Edits to a minibinder against a BrnT family toxin

The target was a BrnT family toxin from Gemmatimonadota.

Target sequence: MAILPDYFPDLEGFQWDAGNQAKNWDGHQVASGEIEQSFFNRPVIVAADRKHSRVEARHYLLGRSNEGRELTITFTIRGRLIRPIMARPMSRRERREYAQRKAVEAEGT

Starting binder sequence: MRLAVLITEDMFALYPIPRGGEPPPEAREWAEELRREGKLLAAIELEASDDPLEALRLAFEAMRRVVEEYRRRRR

In silico complex, binder last:
Amino acid sequence: MAILPDYFPDLEGFQWDAGNQAKNWDGHQVASGEIEQSFFNRPVIVAADRKHSRVEARHYLLGRSNEGRELTITFTIRGRLIRPIMARPMSRRERREYAQRKAVEAEGT
Amino acid sequence: MRLAVLITEDMFALYPIPRGGEPPPEAREWAEELRREGKLLAAIELEASDDPLEALRLAFEAMRRVVEEYRRRRR
Repeated sequence: MAILPDYFPDLEGFQWDAGNQAKNWDGHQVASGEIEQSFFNRPVIVAADRKHSRVEARHYLLGRSNEGRELTITFTIRGRLIRPIMARPMSRRERREYAQRKAVEAEGT
Repeated sequence: MRLAVLITEDMFALYPIPRGGEPPPEAREWAEELRREGKLLAAIELEASDDPLEALRLAFEAMRRVVEEYRRRRR
């Protein structure tokens, strides 16, 4: 049962290359900047991705962009970089859960 | 920067703590709910720099240690 990596080295940023650049996100219209912002705005919820293969550990993040866009981001960590794999708007269920947990209700403010 | 981290076996949540204040009401409320459900492994305060990636690294490290200790005890 591999739930957590053995050690997270210093995280230095994000890995963006031809394999995961904007082309991979076109279907959801999520910019790379919005993805990065979602890791930085609080609160965040980070969990194991039950759909991930056992070959490479994956996580998902519930967070929001600076404009307040609520996003679900699947990612892995490679070396010292966060590598986003998929990003999309939260589902209705995810939005309900996230809203309950950010209860500050800073929506709109 | 002070941060509150709620940890379960499957996830963590990371909240800011206001300067001179306490963890946000929603974080305390969720921690109580998780504790009542037997899911809360730890509620921790962390001090991190202004680098938001440092906060994430520390939260991942904290979760790893907490979950490993929990599972060691349950074996």

All structures here were computed, and every statement about binding is a prediction from the score of a modelled interface, not a measurement.

Design 1 made the edit Glu68→Arg in the binder's second helix and was superior to the start by the score. Neither side chain held a lasting contact with the target, and binder Arg64 lost its hydrogen bond to the backbone of target Asp6. The contacts did not explain the gain, although a positive charge may have suited the target's acidic N-terminal loop better. Arg68 was carried forward in the running best.

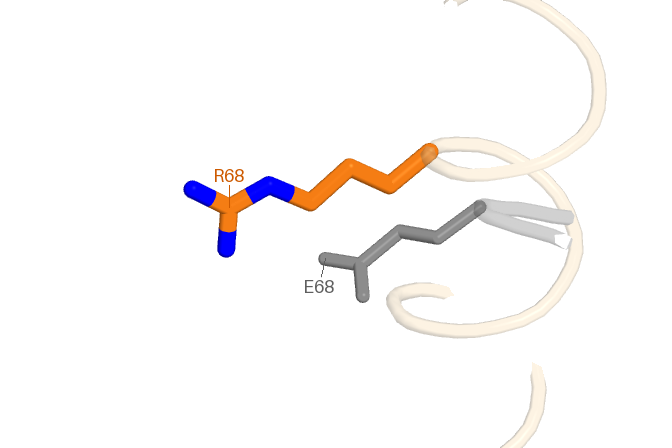
Glu68→Arg, with the old side chain in gray and the new in orange; target residues, blue in the close-ups, were too distant to be drawn here. Only one of the repeated predictions is pictured each time, with dashes for its possible hydrogen bonds; some don't hold up in repeat predictions, and the text doesn't count them.

Design 2 combined Ala13→Leu and Pro16→Lys in the binder's second strand and was predicted to weaken binding greatly. Ala13 had only grazed target Val44 and Ile45, while Pro16 had rested against target Arg42. The variant could not be placed reliably on the target. Leucine might have crowded the strand, or lysine might have been repelled by Arg42. Neither edit was kept.

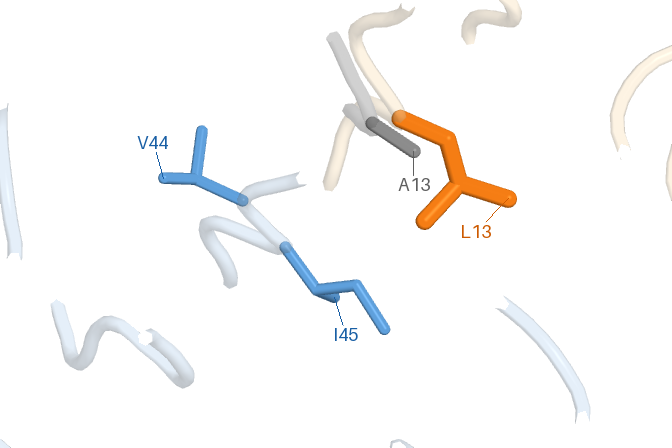
Ala13→Leu beside target Val44 and Ile45, with the variant laid onto the earlier pose.

Design 3 paired Glu26→Met in the first helix with Leu56→Phe in the second, and was far inferior to the running best by the score. Glu26 had lain against target Arg101 and Lys102, and Leu56 against target Phe39. No dependable complex emerged. Methionine removed a negative charge beside basic residues, and phenylalanine may have been too bulky for the space next to Phe39, but the two effects could not be separated.

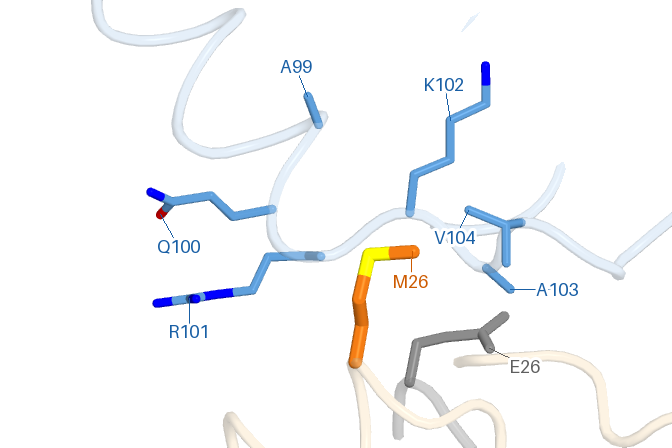
Glu26→Met near target Arg101, Lys102, Ala103 and Val104.

Design 4 carried Met11→Val in the second strand and Arg71→Met in the second helix. Predicted binding weakened sharply, and the binder's position became uncertain. Met11 had covered target Ala47, which a short, branched valine might have failed to reach. Arg71 had been close to the like charge of target Arg50, so methionine should have eased a repulsion, but any such benefit did not rescue the pair.

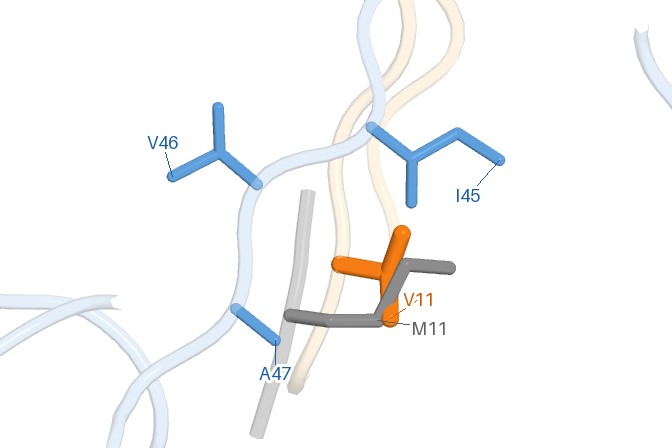
Met11→Val alongside target Ile45, Val46 and Ala47.

Design 5 tested Phe12→Glu alone, in the second strand, and proved far inferior by the score. Phe12 had joined target Val46 through a backbone hydrogen bond and had also laid its ring against that residue. With glutamate there was no trustworthy bound model. Since glutamate can make the same backbone bond, the likely cause was the side chain: a charge had replaced a hydrophobic group that shielded the paired strands.

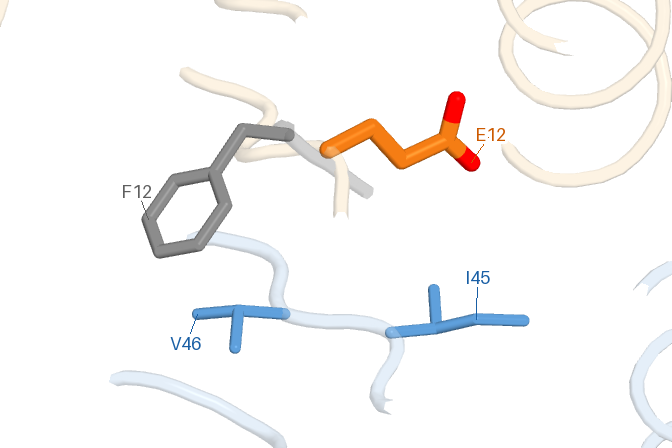
Phe12→Glu next to target Ile45 and Val46.

Design 6 introduced Trp30→Asp in the first helix and Ala55→His in the second, and was predicted to weaken binding severely. Trp30 had spanned target Ile45 and Arg101, whereas Ala55 had only brushed target Arg42. The modelled binder found no settled position. Aspartate could in principle pair with arginine, but it offered nothing like the broad nonpolar face of tryptophan. Crowding by histidine was also possible.

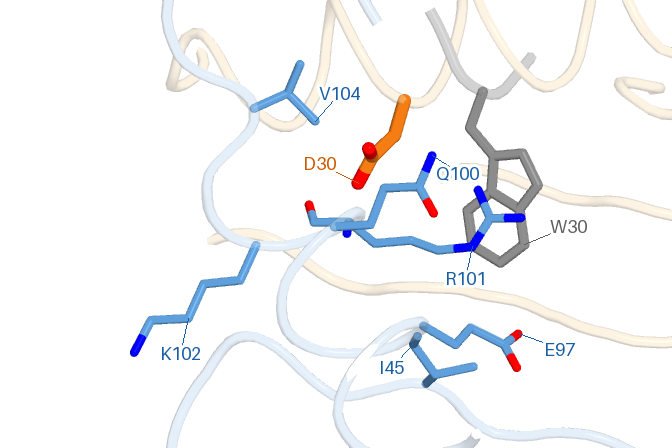
Trp30→Asp among target Ile45, Glu97, Gln100 and Arg101.

Design 7, with Ala13→Met in the second strand and Glu29→Tyr in the first helix, was far inferior by the score. Ala13 had made only faint contact with target Val44 and Ile45, and Glu29 had had no regular partner, yet the variant's placement was unreliable. Both larger residues tried at position 13 had now accompanied a large loss. That suggested limited room there, though each had come with another edit.

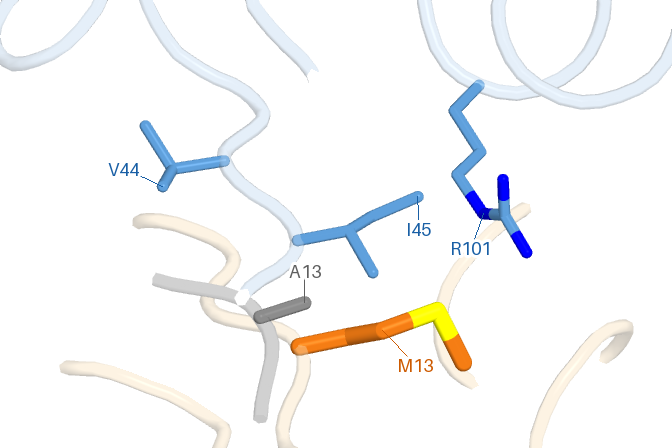
Ala13→Met near target Val44, Ile45 and Arg101.

Design 8 joined Leu14→Met in the second strand to Arg57→Ile in the second helix and was predicted to weaken binding. Met14 preserved leucine's contacts with target Arg42 and Val44, including the backbone bond to Val44. Arg57 had stretched along the target loop from Phe8 to Leu11 and formed a salt bridge with target Asp10, but Ile57 merely skimmed target Arg80. Elsewhere, binder Leu53 reached target Gly13, and binder Pro52 lost its backbone bond to Arg42. Losing the long, charged arginine seemed the likelier cause, and the running best was unchanged.

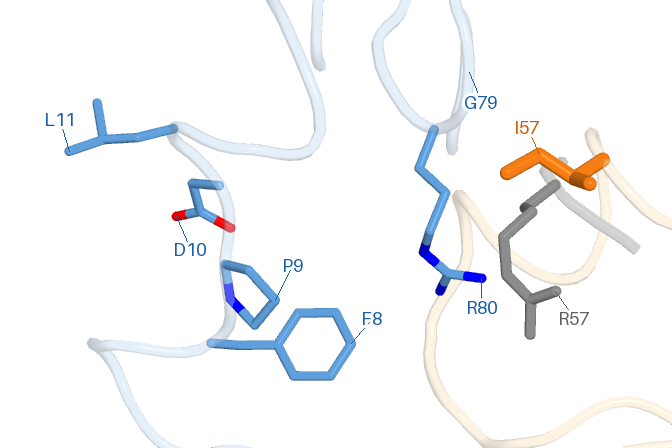
Arg57→Ile with target Phe8, Pro9, Asp10, Leu11 and Arg80.

Design 9 made Tyr15→Asp in the second strand and Glu33→Asp in the first helix, and came out far inferior by the score. Tyr15 had leaned on target Pro43 and hydrogen-bonded to the backbone of target Arg101. Asp15 traded these for a salt bridge with Arg101, while the shortened Asp33 lost the bridge Glu33 had made to that same arginine. Binder Arg57 also lost its bridge to target Asp10. The new charge pair apparently could not make up for what was removed.

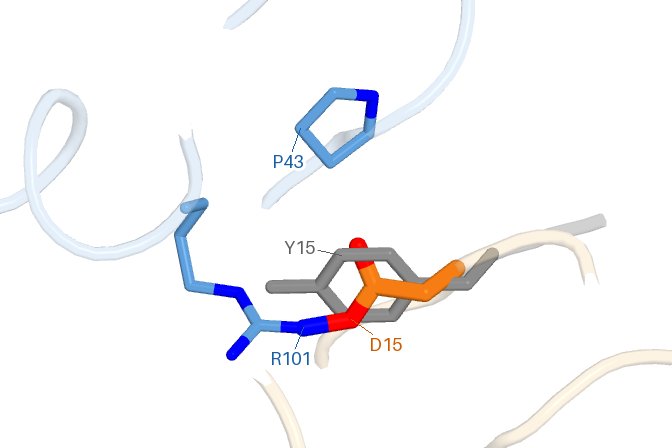
Tyr15→Asp with target Pro43 and Arg101.

Design 10 placed Glu54→Asp and Phe60→Lys in the second helix. It was predicted to weaken binding greatly and gave no credible arrangement of the two chains. Glu54 had not engaged the target consistently, but Phe60 had sat against target Val46, His59 and Phe75. Putting a charged lysine into this largely nonpolar site was the more plausible source of the loss.

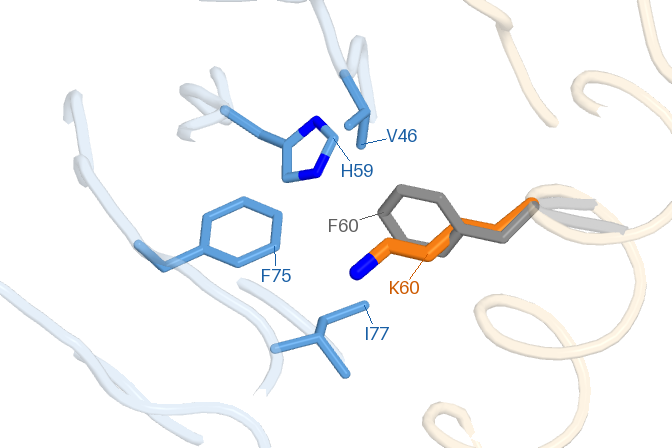
Phe60→Lys by target Val46, His59, Phe75 and Ile77, with the variant laid onto the earlier pose.

Design 11 combined Glu26→Pro in the first helix with Asp51→Arg in the loop before the second, and was superior by the score. Pro26 kept glutamate's contact with target Lys102 but not with Arg101. Asp51 had lacked a stable partner, whereas Arg51 formed a salt bridge with target Asp10. Binder Leu53 gained contacts with target Gly13 and Ile82, while binder Pro52 lost its backbone bond to target Arg42. The added charge pair and a stiffer helix start could each have helped. Both edits entered the running best.

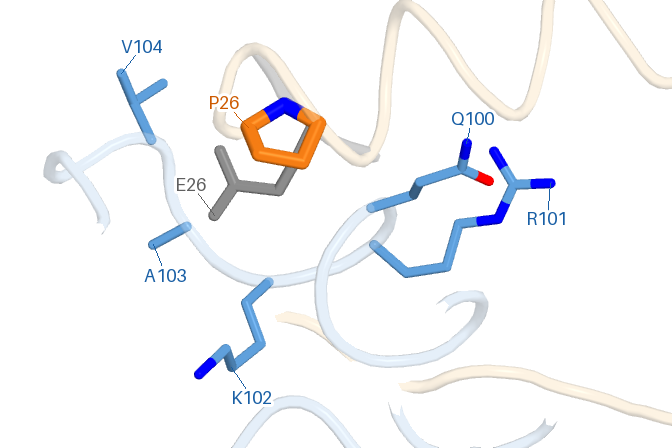
Glu26→Pro beside target Arg101, Lys102, Ala103 and Val104.

Design 12 brought Glu29→Arg to the first helix and Ala55→Pro to the second, and was predicted to strengthen binding. Where Glu29 had made no persistent contact, Arg29 hydrogen-bonded to the backbone of target Ala103, Val104 and Glu105 and lay against Ala106. Arginine's long reach and hydrogen-bond donors suit the exposed carbonyls of such a loop. Pro55, like alanine, only grazed target Arg42, and binder Arg57 gained a bond to the backbone of target Phe8. Arg29 offered the clearer explanation, though it was not tested alone. Both edits were carried forward.

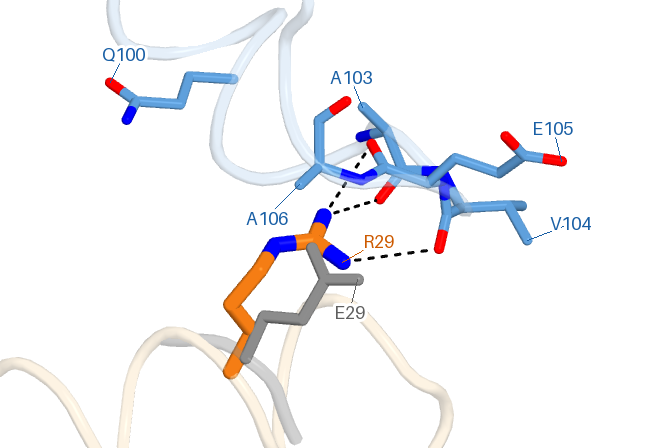
Glu29→Arg along target Ala103, Val104, Glu105 and Ala106.

Design 13 tried Pro26→Leu in the first helix with Arg57→Gln in the second, and was far inferior to the new running best by the score. Leu26 touched target Lys102 and Ala103 just as proline had. Gln57 hydrogen-bonded to target Asp10 and the backbone of Leu11, but gave up arginine's salt bridge and its hold on Phe8 and Pro9. Binder Glu61 also lost contact with target Tyr7 and Phe8. A neutral, shorter side chain seemed to secure less of this loop, although losing proline's rigidity may have contributed.

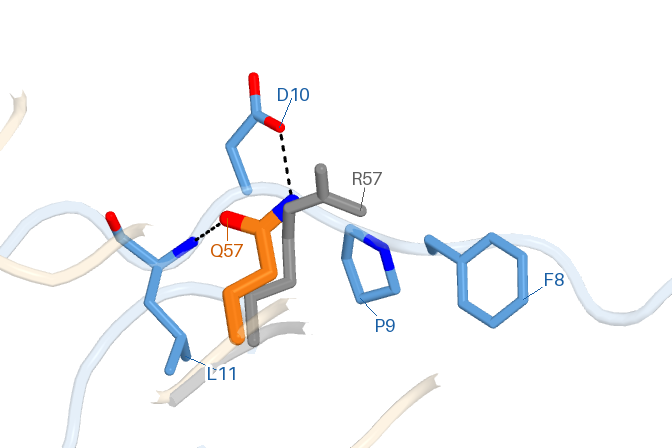
Arg57→Gln against target Phe8, Pro9, Asp10 and Leu11.

Design 14 made Asp10→Glu in the loop before the binder's second strand and Phe60→Val in the second helix. The pair was predicted to weaken binding. Glu10 retained the backbone hydrogen bond to target Ala48. Val60, however, no longer reached the site that Phe60 had filled among target Phe8, Val46, His59, Phe75 and Ile77. Being nonpolar was probably not enough at position 60 without the size to match.

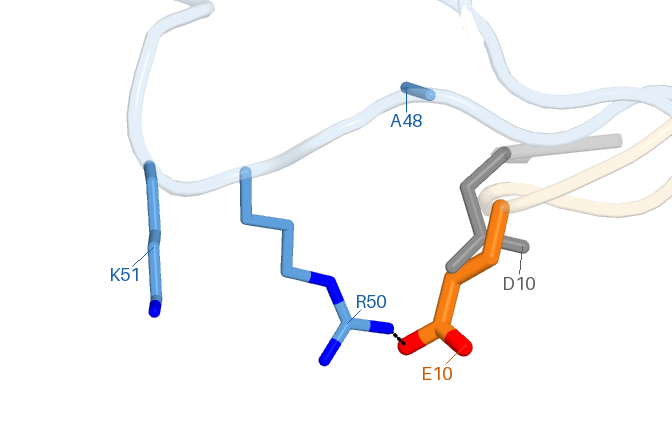
Binder Asp10→Glu near target Ala48, Arg50 and Lys51.

Design 15 had the single edit Trp30→Val in the first helix, and was far inferior by the score. Valine still touched target Arg101 but lost target Ile45, and the salt bridge from binder Glu33 to Arg101 disappeared. This isolated the importance of Trp30. Its large ring probably both covered Ile45 and held the arginine where Glu33 could meet it.

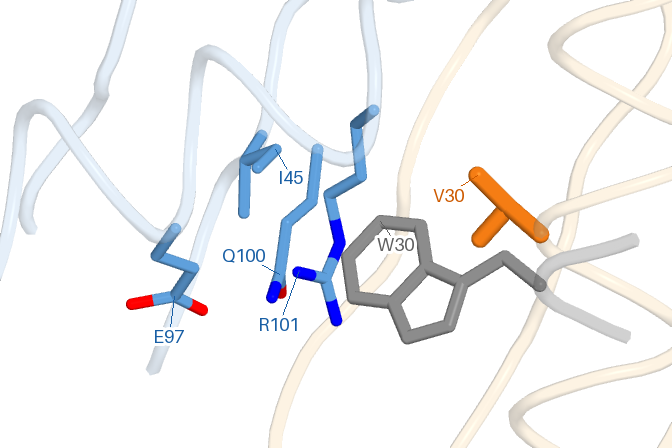
Trp30→Val with target Ile45, Glu97, Gln100 and Arg101.

Design 16 paired Tyr15→Ile in the second strand with Arg64→Lys in the second helix, and predicted binding weakened greatly. Ile15 lost tyrosine's hydrogen bond and only brushed target Pro43, Arg101 and Val104. Lys64 formed a salt bridge with target Asp6, in place of arginine's bond to the Tyr7 backbone and contact with Phe8. The binder's strands picked up some contacts, but its first helix loosened: Pro26, Trp30 and Glu33 let go of target Lys102, Ile45 and Arg101, respectively. Tyr15 may have helped organize that side of the interface.

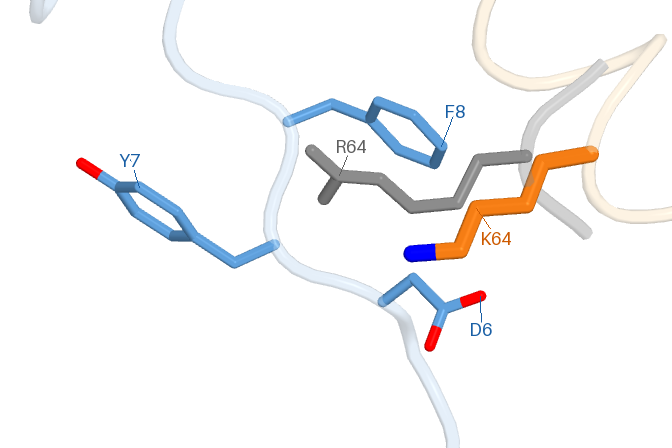
Arg64→Lys beside target Asp6, Tyr7 and Phe8.

Design 17 changed only Leu53→Glu, in the second helix, and was far inferior by the score. Leu53 had nestled among target Leu11, Gly13, Phe40 and Ile82, and with glutamate the complex could not be modelled with confidence. Burying a carboxylate in this hydrophobic pocket would likely have cost its hydration without supplying a compensating partner.

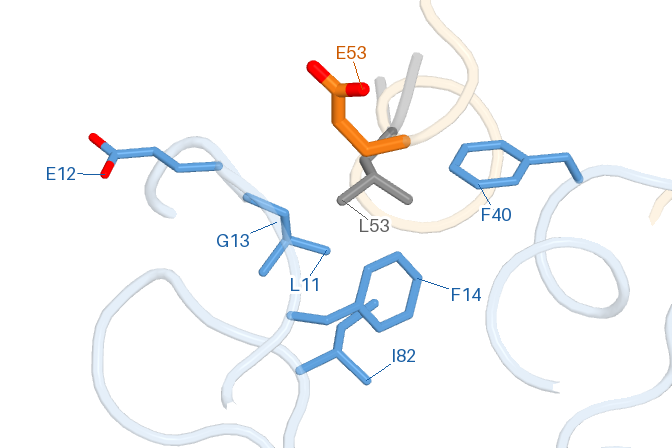
Leu53→Glu among target Leu11, Gly13, Phe40 and Ile82, with the variant laid onto the earlier pose.

Design 18 combined Asp10→Tyr, in the loop before the binder's second strand, with Glu33→Asp in the first helix, and was about level with the running best by the score. Tyr10 kept the backbone bond to target Ala48 and added contact with target Arg50. Asp33 again lost the bridge to target Arg101, and binder Glu54 came near the like charge of target Asp10. Either the effects were small or they cancelled. Tolerance of Asp33 here pointed to Tyr15→Asp as the main problem in design 9. Neither edit was adopted.

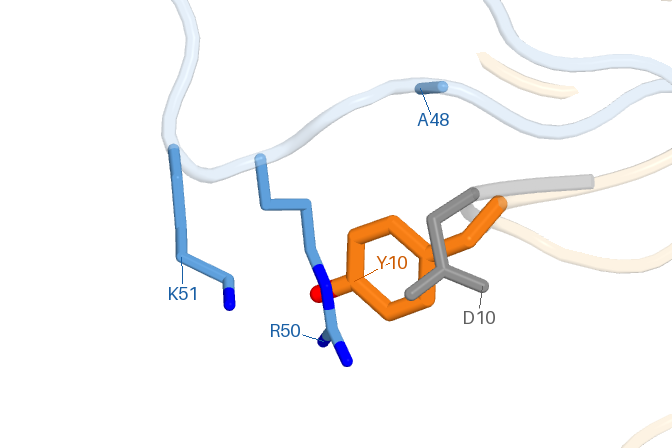
Binder Asp10→Tyr near target Ala48, Arg50 and Lys51.

Design 19 put Trp30→Thr in the first helix and Phe60→Lys in the second, and was predicted to weaken binding drastically. No reliable bound structure remained. The edits removed the ring spanning target Ile45 and Arg101 along with the one seated among target Phe8, Val46, His59, Phe75 and Ile77. Earlier replacements at these positions suggested that either loss could have been damaging.

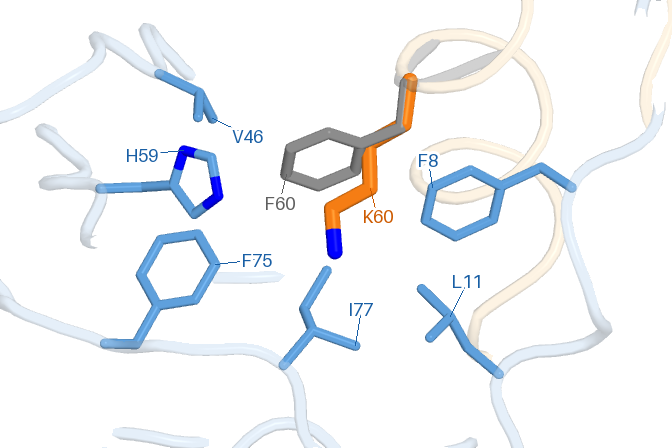
Phe60→Lys by target Phe8, Val46, His59, Phe75 and Ile77, with the variant laid onto the earlier pose.

Design 12 stood as the overall best, carrying Glu26→Pro, Glu29→Arg, Asp51→Arg, Ala55→Pro and Glu68→Arg. It was far superior to the start by the score, and its interface was predicted with confidence. In this model Arg68 formed a salt bridge with target Asp6, a contact not seen when the edit was first made.

Final binder sequence: MRLAVLITEDMFALYPIPRGGEPPPPARRWAEELRREGKLLAAIELEASDRPLEPLRLAFEAMRRVVREYRRRRR

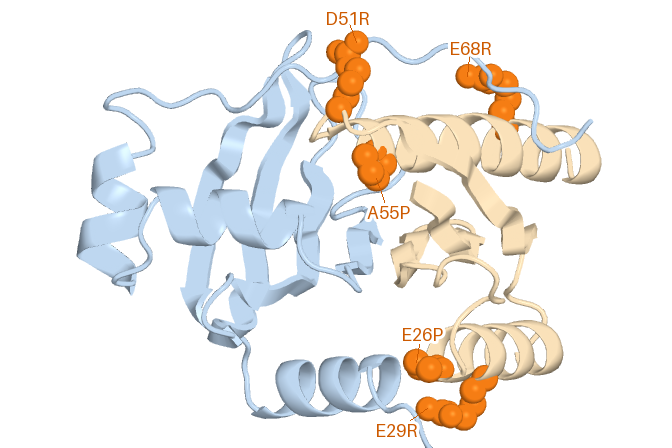
The whole final complex, with the target in pale blue, the binder in pale orange and the side chains that differ from the start as orange spheres.

The predictions favored a binder that paired its backbone with the target strand at Val44, Val46 and Ala48, through binder positions 14, 12 and 10, and surrounded that pairing with well-fitted hydrophobic groups. Single edits gave the firmest support to Phe12 over target Val46, Trp30 across target Ile45 and Arg101, and Leu53 in the pocket by target Phe40 and Ile82. Paired edits also pointed to a large aromatic at position 60, facing target His59 and Phe75, and to Tyr15, whose ring and hydroxyl linked target Pro43 to the Arg101 backbone.

Around this core, the models favored arginines: at binder positions 51 and 57 for target Asp10, at 68 near target Asp6, and at 29 for the backbone of target Ala103 to Glu105. Prolines at 26 and 55 were compatible with the gains, and binder position 10 appeared tolerant. The predictions argued against charges in the hydrophobic sites, smaller replacements for the aromatics, a shorter neutral residue at 57 and, less certainly, added bulk at 13. New salt bridges did not rescue designs that had given up Tyr15.